User: How does a nanobody grip a surface where greasy patches sit among arginines, acidic side chains and exposed backbone? My target is a DUF2288 domain-containing protein from Gammaproteobacteria.

Target sequence: MNDTAAELRARLNAETGPISWPELERHFARGVVVHVAPELDLVEVAARMVEDDRDSISAWMDAGQLGPATDAQARDWQTRRPDFWAVVAAPWVVIQEKSAG

Starting nanobody: QVQLVESGGALVQPGGSLRLSCAASGFTFSSYAMRWYRQAPGKEREWVAAISRDGLLATYEDSVKGRFTISRDDARNTVYLQMNSLKPEDTAVYYCAAINVRAGTMRGADDDIDHWGQGTQVTVSS

This is the structural model for those sequences.
């Protein structure tokens, strides 16, 4: 791992892109989808995952702001078909719904 | 030298239980996310379970949910797969795999496994 903190965030930001539910579904089926609440910064969360910032990750999970995507969420997404931002903190596909409400 | 060594595979009856272990050496185990895969005769290797490097995120393939539990013990450099309610369909060689957590890309978002184990045979036979 050769990145500075700024270089990591720049790389993650450059690789953040849109994904639709049909494309995301195959990753959900492999158990690698992690959902991020809309109030968090997706790129910062992914960076902290790469940096192994366990305190931040644990706090976000305890607050319900971060966690593995659930079957209930997948059913909701199948119905509503929202758009997502996605970034990869391998092996995890980290997603956030675009401005939905 | 990097090694992942699985153990605990055995012949068991349907409904039985096994616990697989995967002992790691030659790398910083706590920096890696861990997974279990399996390969049945004549089939492609398939993902079974995954656990984050901090142990906070664990996920499972649909057919094993509720029956299998992945866990890790960083003090012993070991990942486990507890397999309950075994079925003949679970017969396979089980492999552990290690992935160093890193920034990736959606265009190449696949399982870039850094290290594979040699496998341990699980046979569920009536």

Advisor: It has to cover the nonpolar patches while giving any buried polar group a partner. The structures and binding outcomes here are all predictions, with no measured affinities behind them.

In the starting model, CDR3 hydrogen-bonds to the backbone of target Val88 and Ala90, while CDR2 lies against target Trp92 and the helix carrying Ile57 and Met61. Numbering runs sequentially along each chain, not by an antibody scheme. Every swap is in the nanobody, and each mutant is built on and compared with the incumbent, the best design so far.

User: What does Asp111Tyr do?

Advisor: Asp111 in CDR3 forms a salt bridge with target Arg30. The mutant ranks about level, so the incumbent stays. Tyrosine rests on target Val32 and Pro91, and binder Arg35 gains a hydrogen bond to the target's Arg30 backbone, perhaps offsetting the lost charge pair.

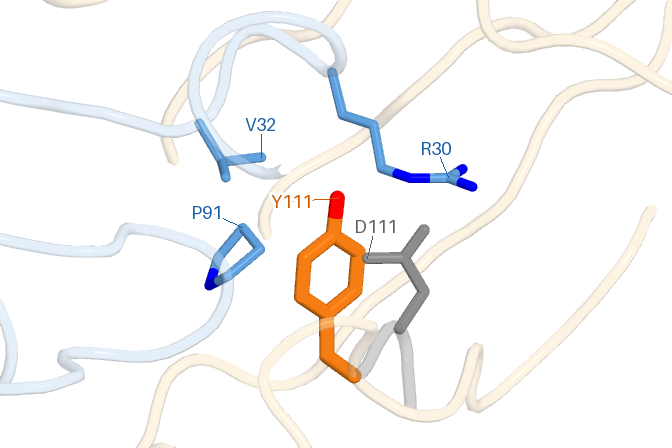
Asp111Tyr beside target Arg30, Val32 and Pro91, with the old side chain gray, the new one orange and target residues blue. Throughout, dashed lines are the polar contacts of just the one model drawn; only those that persist from model to model count as bonds in the text.

User: And Leu56Tyr/Ile99Leu/Ala109Tyr?

Advisor: Leu56 in CDR2 covers target Ile57, Ser58 and Met61. In CDR3, Ile99 meets target Pro91 and Ala109 grazes target Val88. Predicted affinity falls sharply, and no reliable pose emerges. Two added rings may crowd the interface, but no single swap can be blamed.

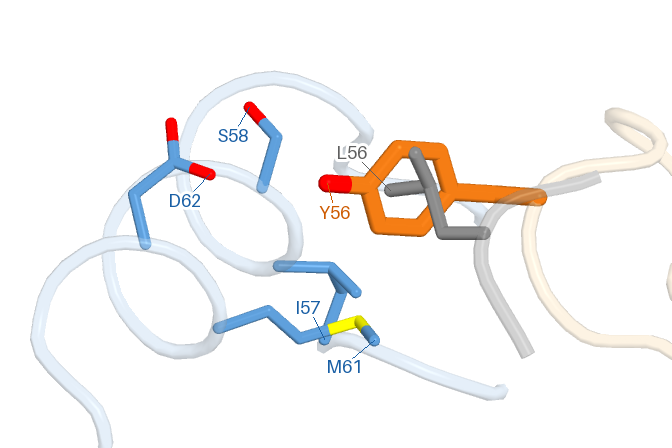
Leu56Tyr with target Ile57, Ser58, Met61 and Asp62.

User: What about Leu57Thr/Ala109Gly?

Advisor: Leu57 in CDR2 nestles among target Met61, Gly67, Pro68 and Trp92, while Ala109 brushes target Val88. This mutant ranks far lower, with an uncertain placement. Threonine may underfill the nonpolar hollow, or glycine may loosen CDR3.

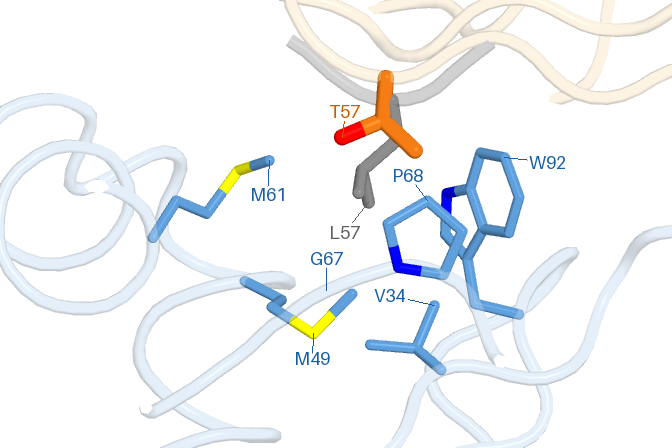
Leu57Thr, overlaid on the incumbent's pose, among target Met61, Gly67, Pro68 and Trp92.

User: How does Asp54Gln/Arg102Lys/Gly104Glu fare?

Advisor: Asp54 in CDR2 leans on target Arg54, near the like charge of target Asp52. Arg102 and Gly104 in CDR3 pair backbone to backbone with target Ala90 and Val88, respectively. The mutant underperforms badly in silico and has no dependable pose. One possibility is that a side chain at 104 obstructs this pairing.

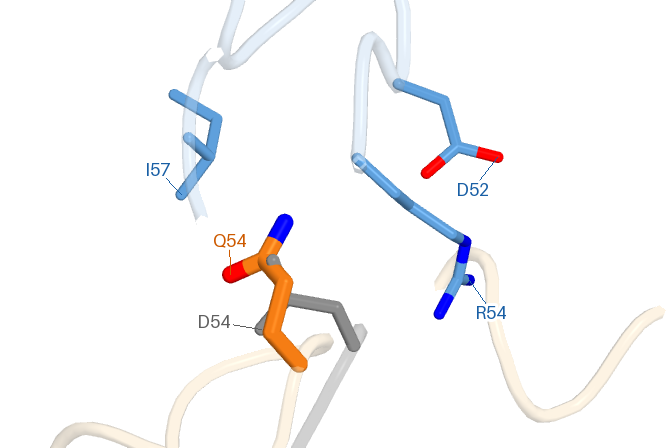
Asp54Gln near target Asp52, Arg54 and Ile57.

User: What happens with Ser52Leu?

Advisor: Ser52 in CDR2 sits against target Trp92. With this swap alone, the nanobody is predicted to bind much more weakly. Its contacts cannot be trusted, but the space beside the tryptophan probably cannot hold leucine.

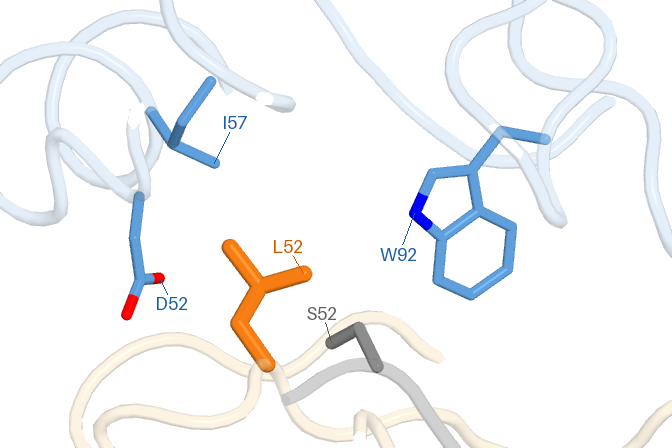
Ser52Leu beside target Asp52, Ile57 and Trp92.

User: And Asn100Asp/Gly104Thr?

Advisor: Asn100 in CDR3 just reaches target Ala90, and Gly104 bonds to the target's Val88 backbone. Predicted affinity is far lower, with no settled pose. Glycine permits close approaches and backbone angles that branched threonine resists, though the new charge at 100 could also matter.

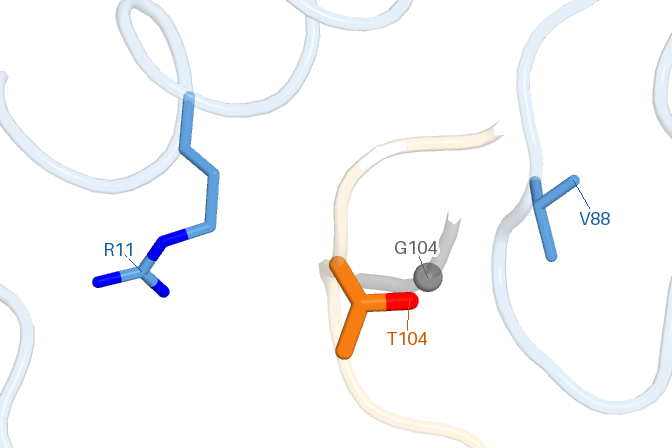
Gly104Thr, overlaid on the incumbent's pose, near target Arg11 and Val88.

User: What of Asp54Asn/Ala103Gly/Met106Leu?

Advisor: Asp54 lies by target Asp52 and Arg54. In CDR3, Ala103 touches target Leu12, and Met106 covers target Val88 and Val93. The mutant ranks lower, leaving the starting design as incumbent. Its pose is unclear, so contacts offer no explanation, although glycine does remove a packing methyl group.

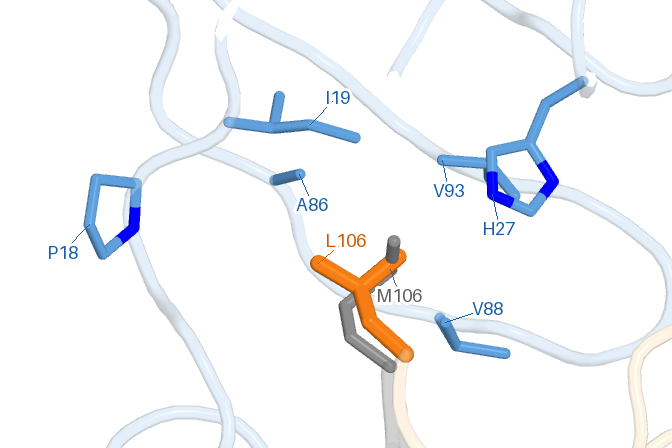
Met106Leu within the triple mutant, near target Ile19, Ala86, Val88 and Val93.

User: And Met106Leu by itself?

Advisor: This replaces the same methionine over target Val88 and Val93. Predicted affinity rises, and the mutant becomes the incumbent. Leucine contacts target Gly17, Ala86 and Val88, and its compact, less flexible shape may suit these strands better. The previous loss therefore probably involves Asp54Asn, Ala103Gly or both.

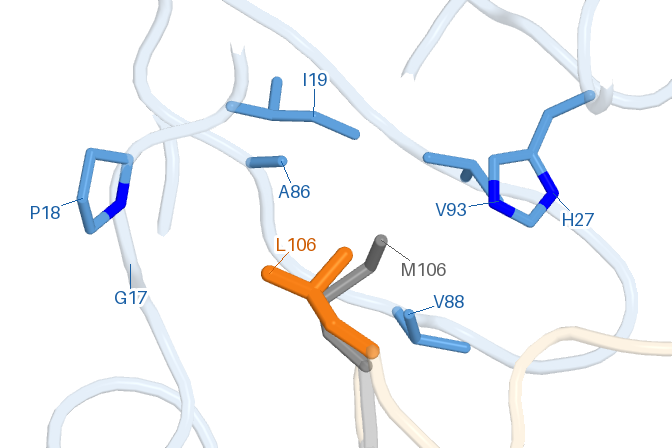
Met106Leu among target Gly17, Ala86, Val88 and Val93.

User: How about Asn100Leu/Asp111Tyr?

Advisor: Asn100 skims target Ala90, and Asp111 pairs with target Arg30. The mutant outperforms the incumbent in silico, so both swaps carry forward. Leu100 still only skims that alanine, and Tyr111 lightly touches target Val32 and Pro91. Binder Arg35 no longer crowds the like charge of target Arg30, while binder Arg53 loses its bond to the target's Met49 backbone. Eased repulsion may help, but Asp111Tyr alone is neutral on the starting design, so Leu100 or the combination may matter.

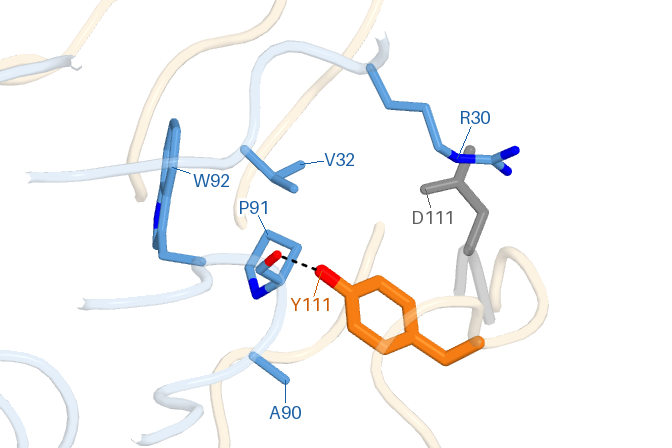
Asp111Tyr near target Arg30, Val32, Ala90 and Pro91.

User: What does Arg53Asn/Val101Leu/Gly104Ile do?

Advisor: Arg53 in CDR2 forms a salt bridge with target Asp52 and bonds to the target's Val50 backbone. Val101 in CDR3 grazes target Met49, Val50, Ala90 and Pro91, and Gly104 pairs with target Val88. Predicted affinity drops steeply, without a credible pose. Glutamate, threonine and isoleucine at 104 all accompany large losses, which suggests a need for glycine, though none appears alone.

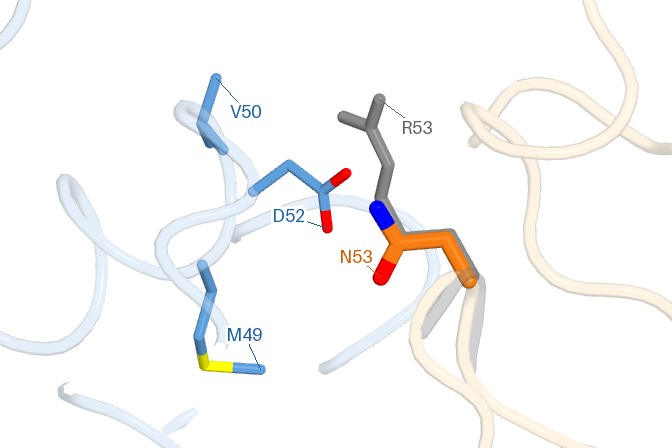
Arg53Asn, overlaid on the incumbent's pose, by target Met49, Val50 and Asp52.

User: And Leu106Met/Gly108Ala/Tyr111Asp?

Advisor: In this incumbent's CDR3, Leu106 fits against target Ile19, Ala86, Val88 and Val93. Gly108 has no consistent partner, and Tyr111 brushes target Val32 and Pro91. The mutant is predicted to bind more weakly and is set aside. Met106 meets target His27, Val88 and Val93, Ala108 finds no steady contact, and Asp111 hardly reaches target Arg30, whose backbone loses a bond from binder Arg35. Undoing two retained swaps is the likely cost.

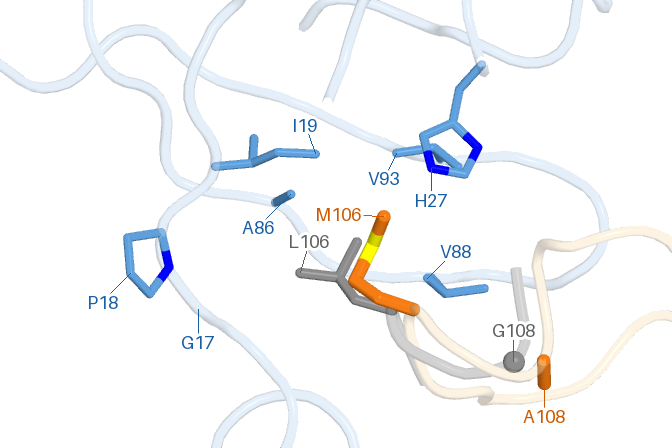
Leu106Met/Gly108Ala with target Ile19, His27, Ala86, Val88 and Val93.

User: What about Arg35Met/Asp54Ser/Ala58Thr?

Advisor: Arg35 in CDR1 bonds to the target's Arg30 backbone. In CDR2, Asp54 rests on target Arg54 near Asp52, and Ala58 grazes target Pro68. The mutant ranks higher and takes over as incumbent. Met35 settles on target Pro91, Ser54 keeps the target Arg54 contact, and Thr58 remains peripheral. Binder Arg107 gains a bond to the target's Pro18 backbone, while binder Leu57 leaves target Trp92. Removing charges from like-charged surroundings plausibly helps, though the credit cannot be divided.

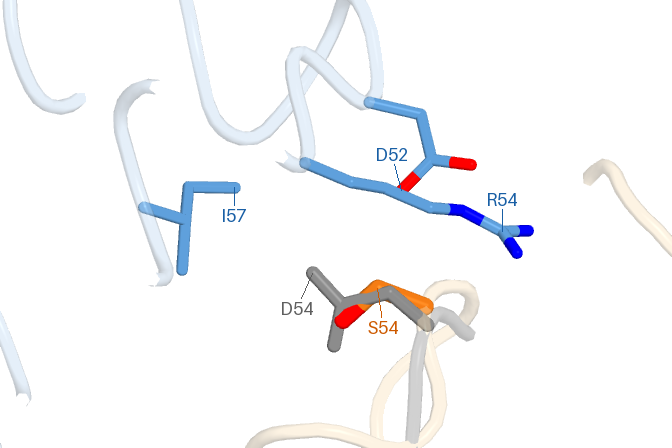
Asp54Ser beside target Asp52, Arg54 and Ile57.

User: How does Arg53Asn/Arg102Tyr/Gly108Ala fare?

Advisor: Arg53 holds target Asp52 and the Val50 backbone, Arg102 pairs with the target's Ala90 backbone, and Gly108 lacks a steady contact. Predicted affinity is higher, and all three swaps are kept. Asn53 bonds to the target's Met49 backbone, Tyr102 keeps its pairing and adds packing on target Ala90, and Ala108 stays unengaged.

Elsewhere, binder Asp110 gains salt bridges with target Arg26 and Arg30. Binder Tyr111 trades its contacts with target His27 for a backbone hydrogen bond to target Arg30, and binder Arg107 releases target Pro18. CDR3 may be better seated overall. Asn53 is evidently tolerable here, pointing the earlier loss toward Val101Leu or Gly104Ile.

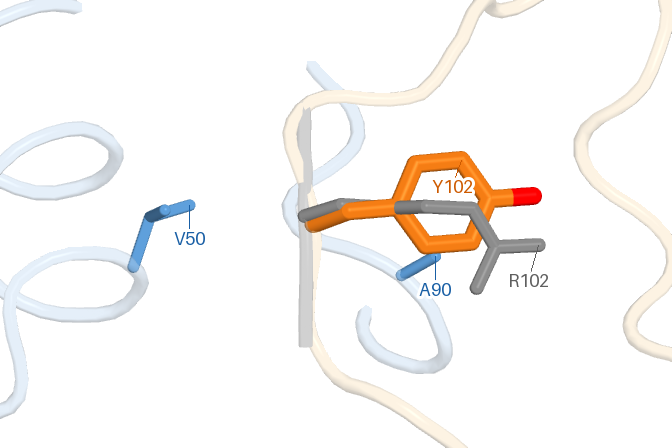
Arg102Tyr with target Val50 and Ala90.

User: What happens with Leu56Thr/Thr59Asn?

Advisor: Leu56 lies along target Arg54, Ile57 and Ser58. Thr59, also in CDR2, bonds to the target's Gly31 backbone and touches target Gly31 and Pro68. The mutant ranks far below the incumbent. Thr56 scarcely reaches the helix, and Asn59 keeps the bond and the proline contact but no longer packs against the glycine. Binder Leu57 and Tyr111 also lose packing on target Gly67 and Arg30, respectively. Thinner nonpolar coverage is the likely cause.

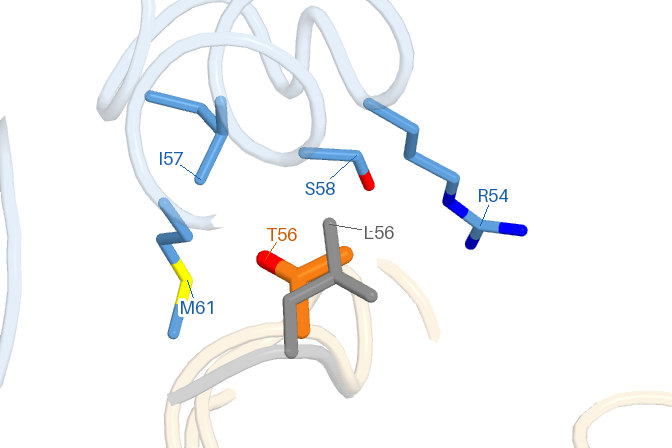
Leu56Thr along target Arg54, Ile57, Ser58 and Met61.

User: And Ser54Glu/Thr59His?

Advisor: Ser54 makes backbone hydrogen bonds to target Asp52 and Arg54, and Thr59 sits against target Gly31 and Pro68. The mutant heavily underperforms in silico. Yet the old contacts survive: Glu54 adds packing on target Arg54 and Ile57, His59 adds a bond to the target's Val33 backbone, and both His59 and binder Ala33 reach target Trp92. Returning an acid beside target Asp52, or burying histidine, may outweigh those gains.

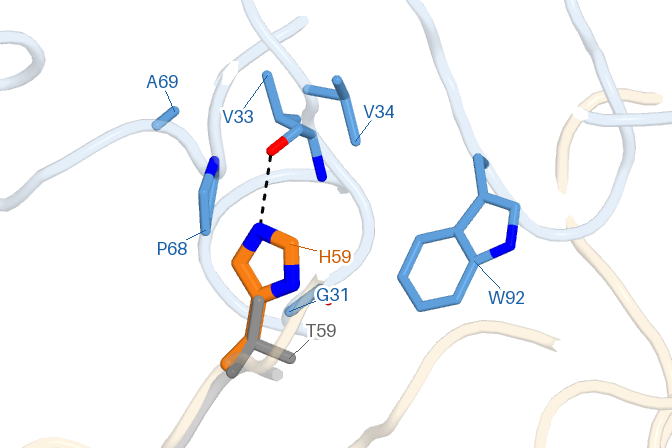
Thr59His among target Gly31, Val33, Pro68 and Trp92.

User: What about Asn53Arg/Asp110Glu/Tyr111Asp?

Advisor: Asn53 bonds to the target's Met49 backbone, Asp110 bridges target Arg26 and Arg30, and Tyr111 covers target Arg30, Val32 and Pro91. Predicted affinity falls a long way. Arg53 regains target Val50 and Asp52, but Glu110 holds only target Arg26, and Asp111 has no stable partner. Binder Ala109 picks up target Arg30 and Val88, while binder Leu106 slips off target Gly17. Losing the ring's packing and a salt bridge probably dominates.

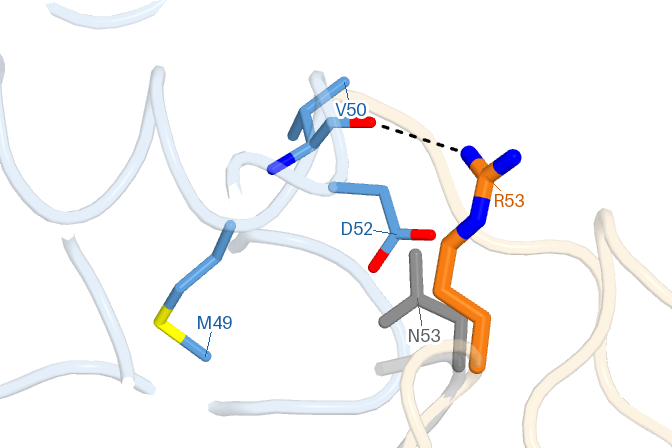
Asn53Arg beside target Met49, Val50 and Asp52.

User: Which design ranks highest overall?

Advisor: The incumbent carrying Arg35Met/Arg53Asn/Asp54Ser/Ala58Thr/Asn100Leu/Arg102Tyr/Met106Leu/Gly108Ala/Asp111Tyr. It is predicted to bind far more tightly than the start, with a confidently modelled interface.

Its sequence: QVQLVESGGALVQPGGSLRLSCAASGFTFSSYAMMWYRQAPGKEREWVAAISNSGLLTTYEDSVKGRFTISRDDARNTVYLQMNSLKPEDTAVYYCAAILVYAGTLRAADYDIDHWGQGTQVTVSS

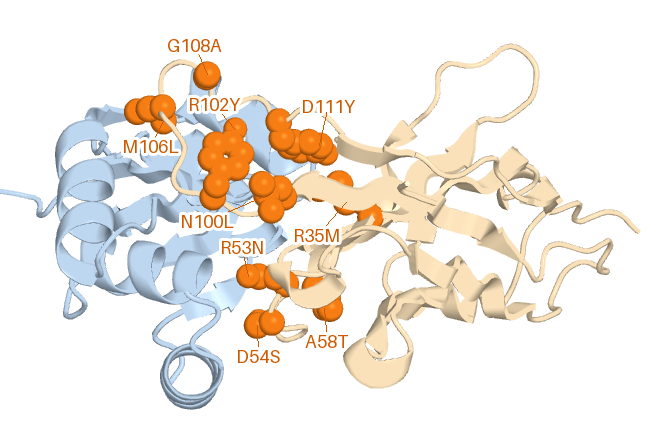
The whole final complex, with the target pale blue, the binder pale orange and side chains that differ from the start as orange spheres.

User: So what does this target want from a binder?

Advisor: The predictions favor a CDR3 that pairs with the backbone of target Ala90 and Val88 through binder Tyr102 and Gly104. Nearby, they prefer leucine at 106, the only gain traced to a single swap. Binder Asp110 suits target Arg26 and Arg30, while binder Met35, Ile99 and Tyr111 give target Pro91 nonpolar cover.

In CDR2, they favor a small serine at 52, neutral polar residues at 53 and 54, leucines at 56 and 57, and threonine at 59. They disfavor bulk at 52 and, less certainly because those swaps come in groups, a side chain at 104, an acid at 54 and shorter polar replacements for the leucines. Extra contacts alone do not ensure a higher predicted affinity.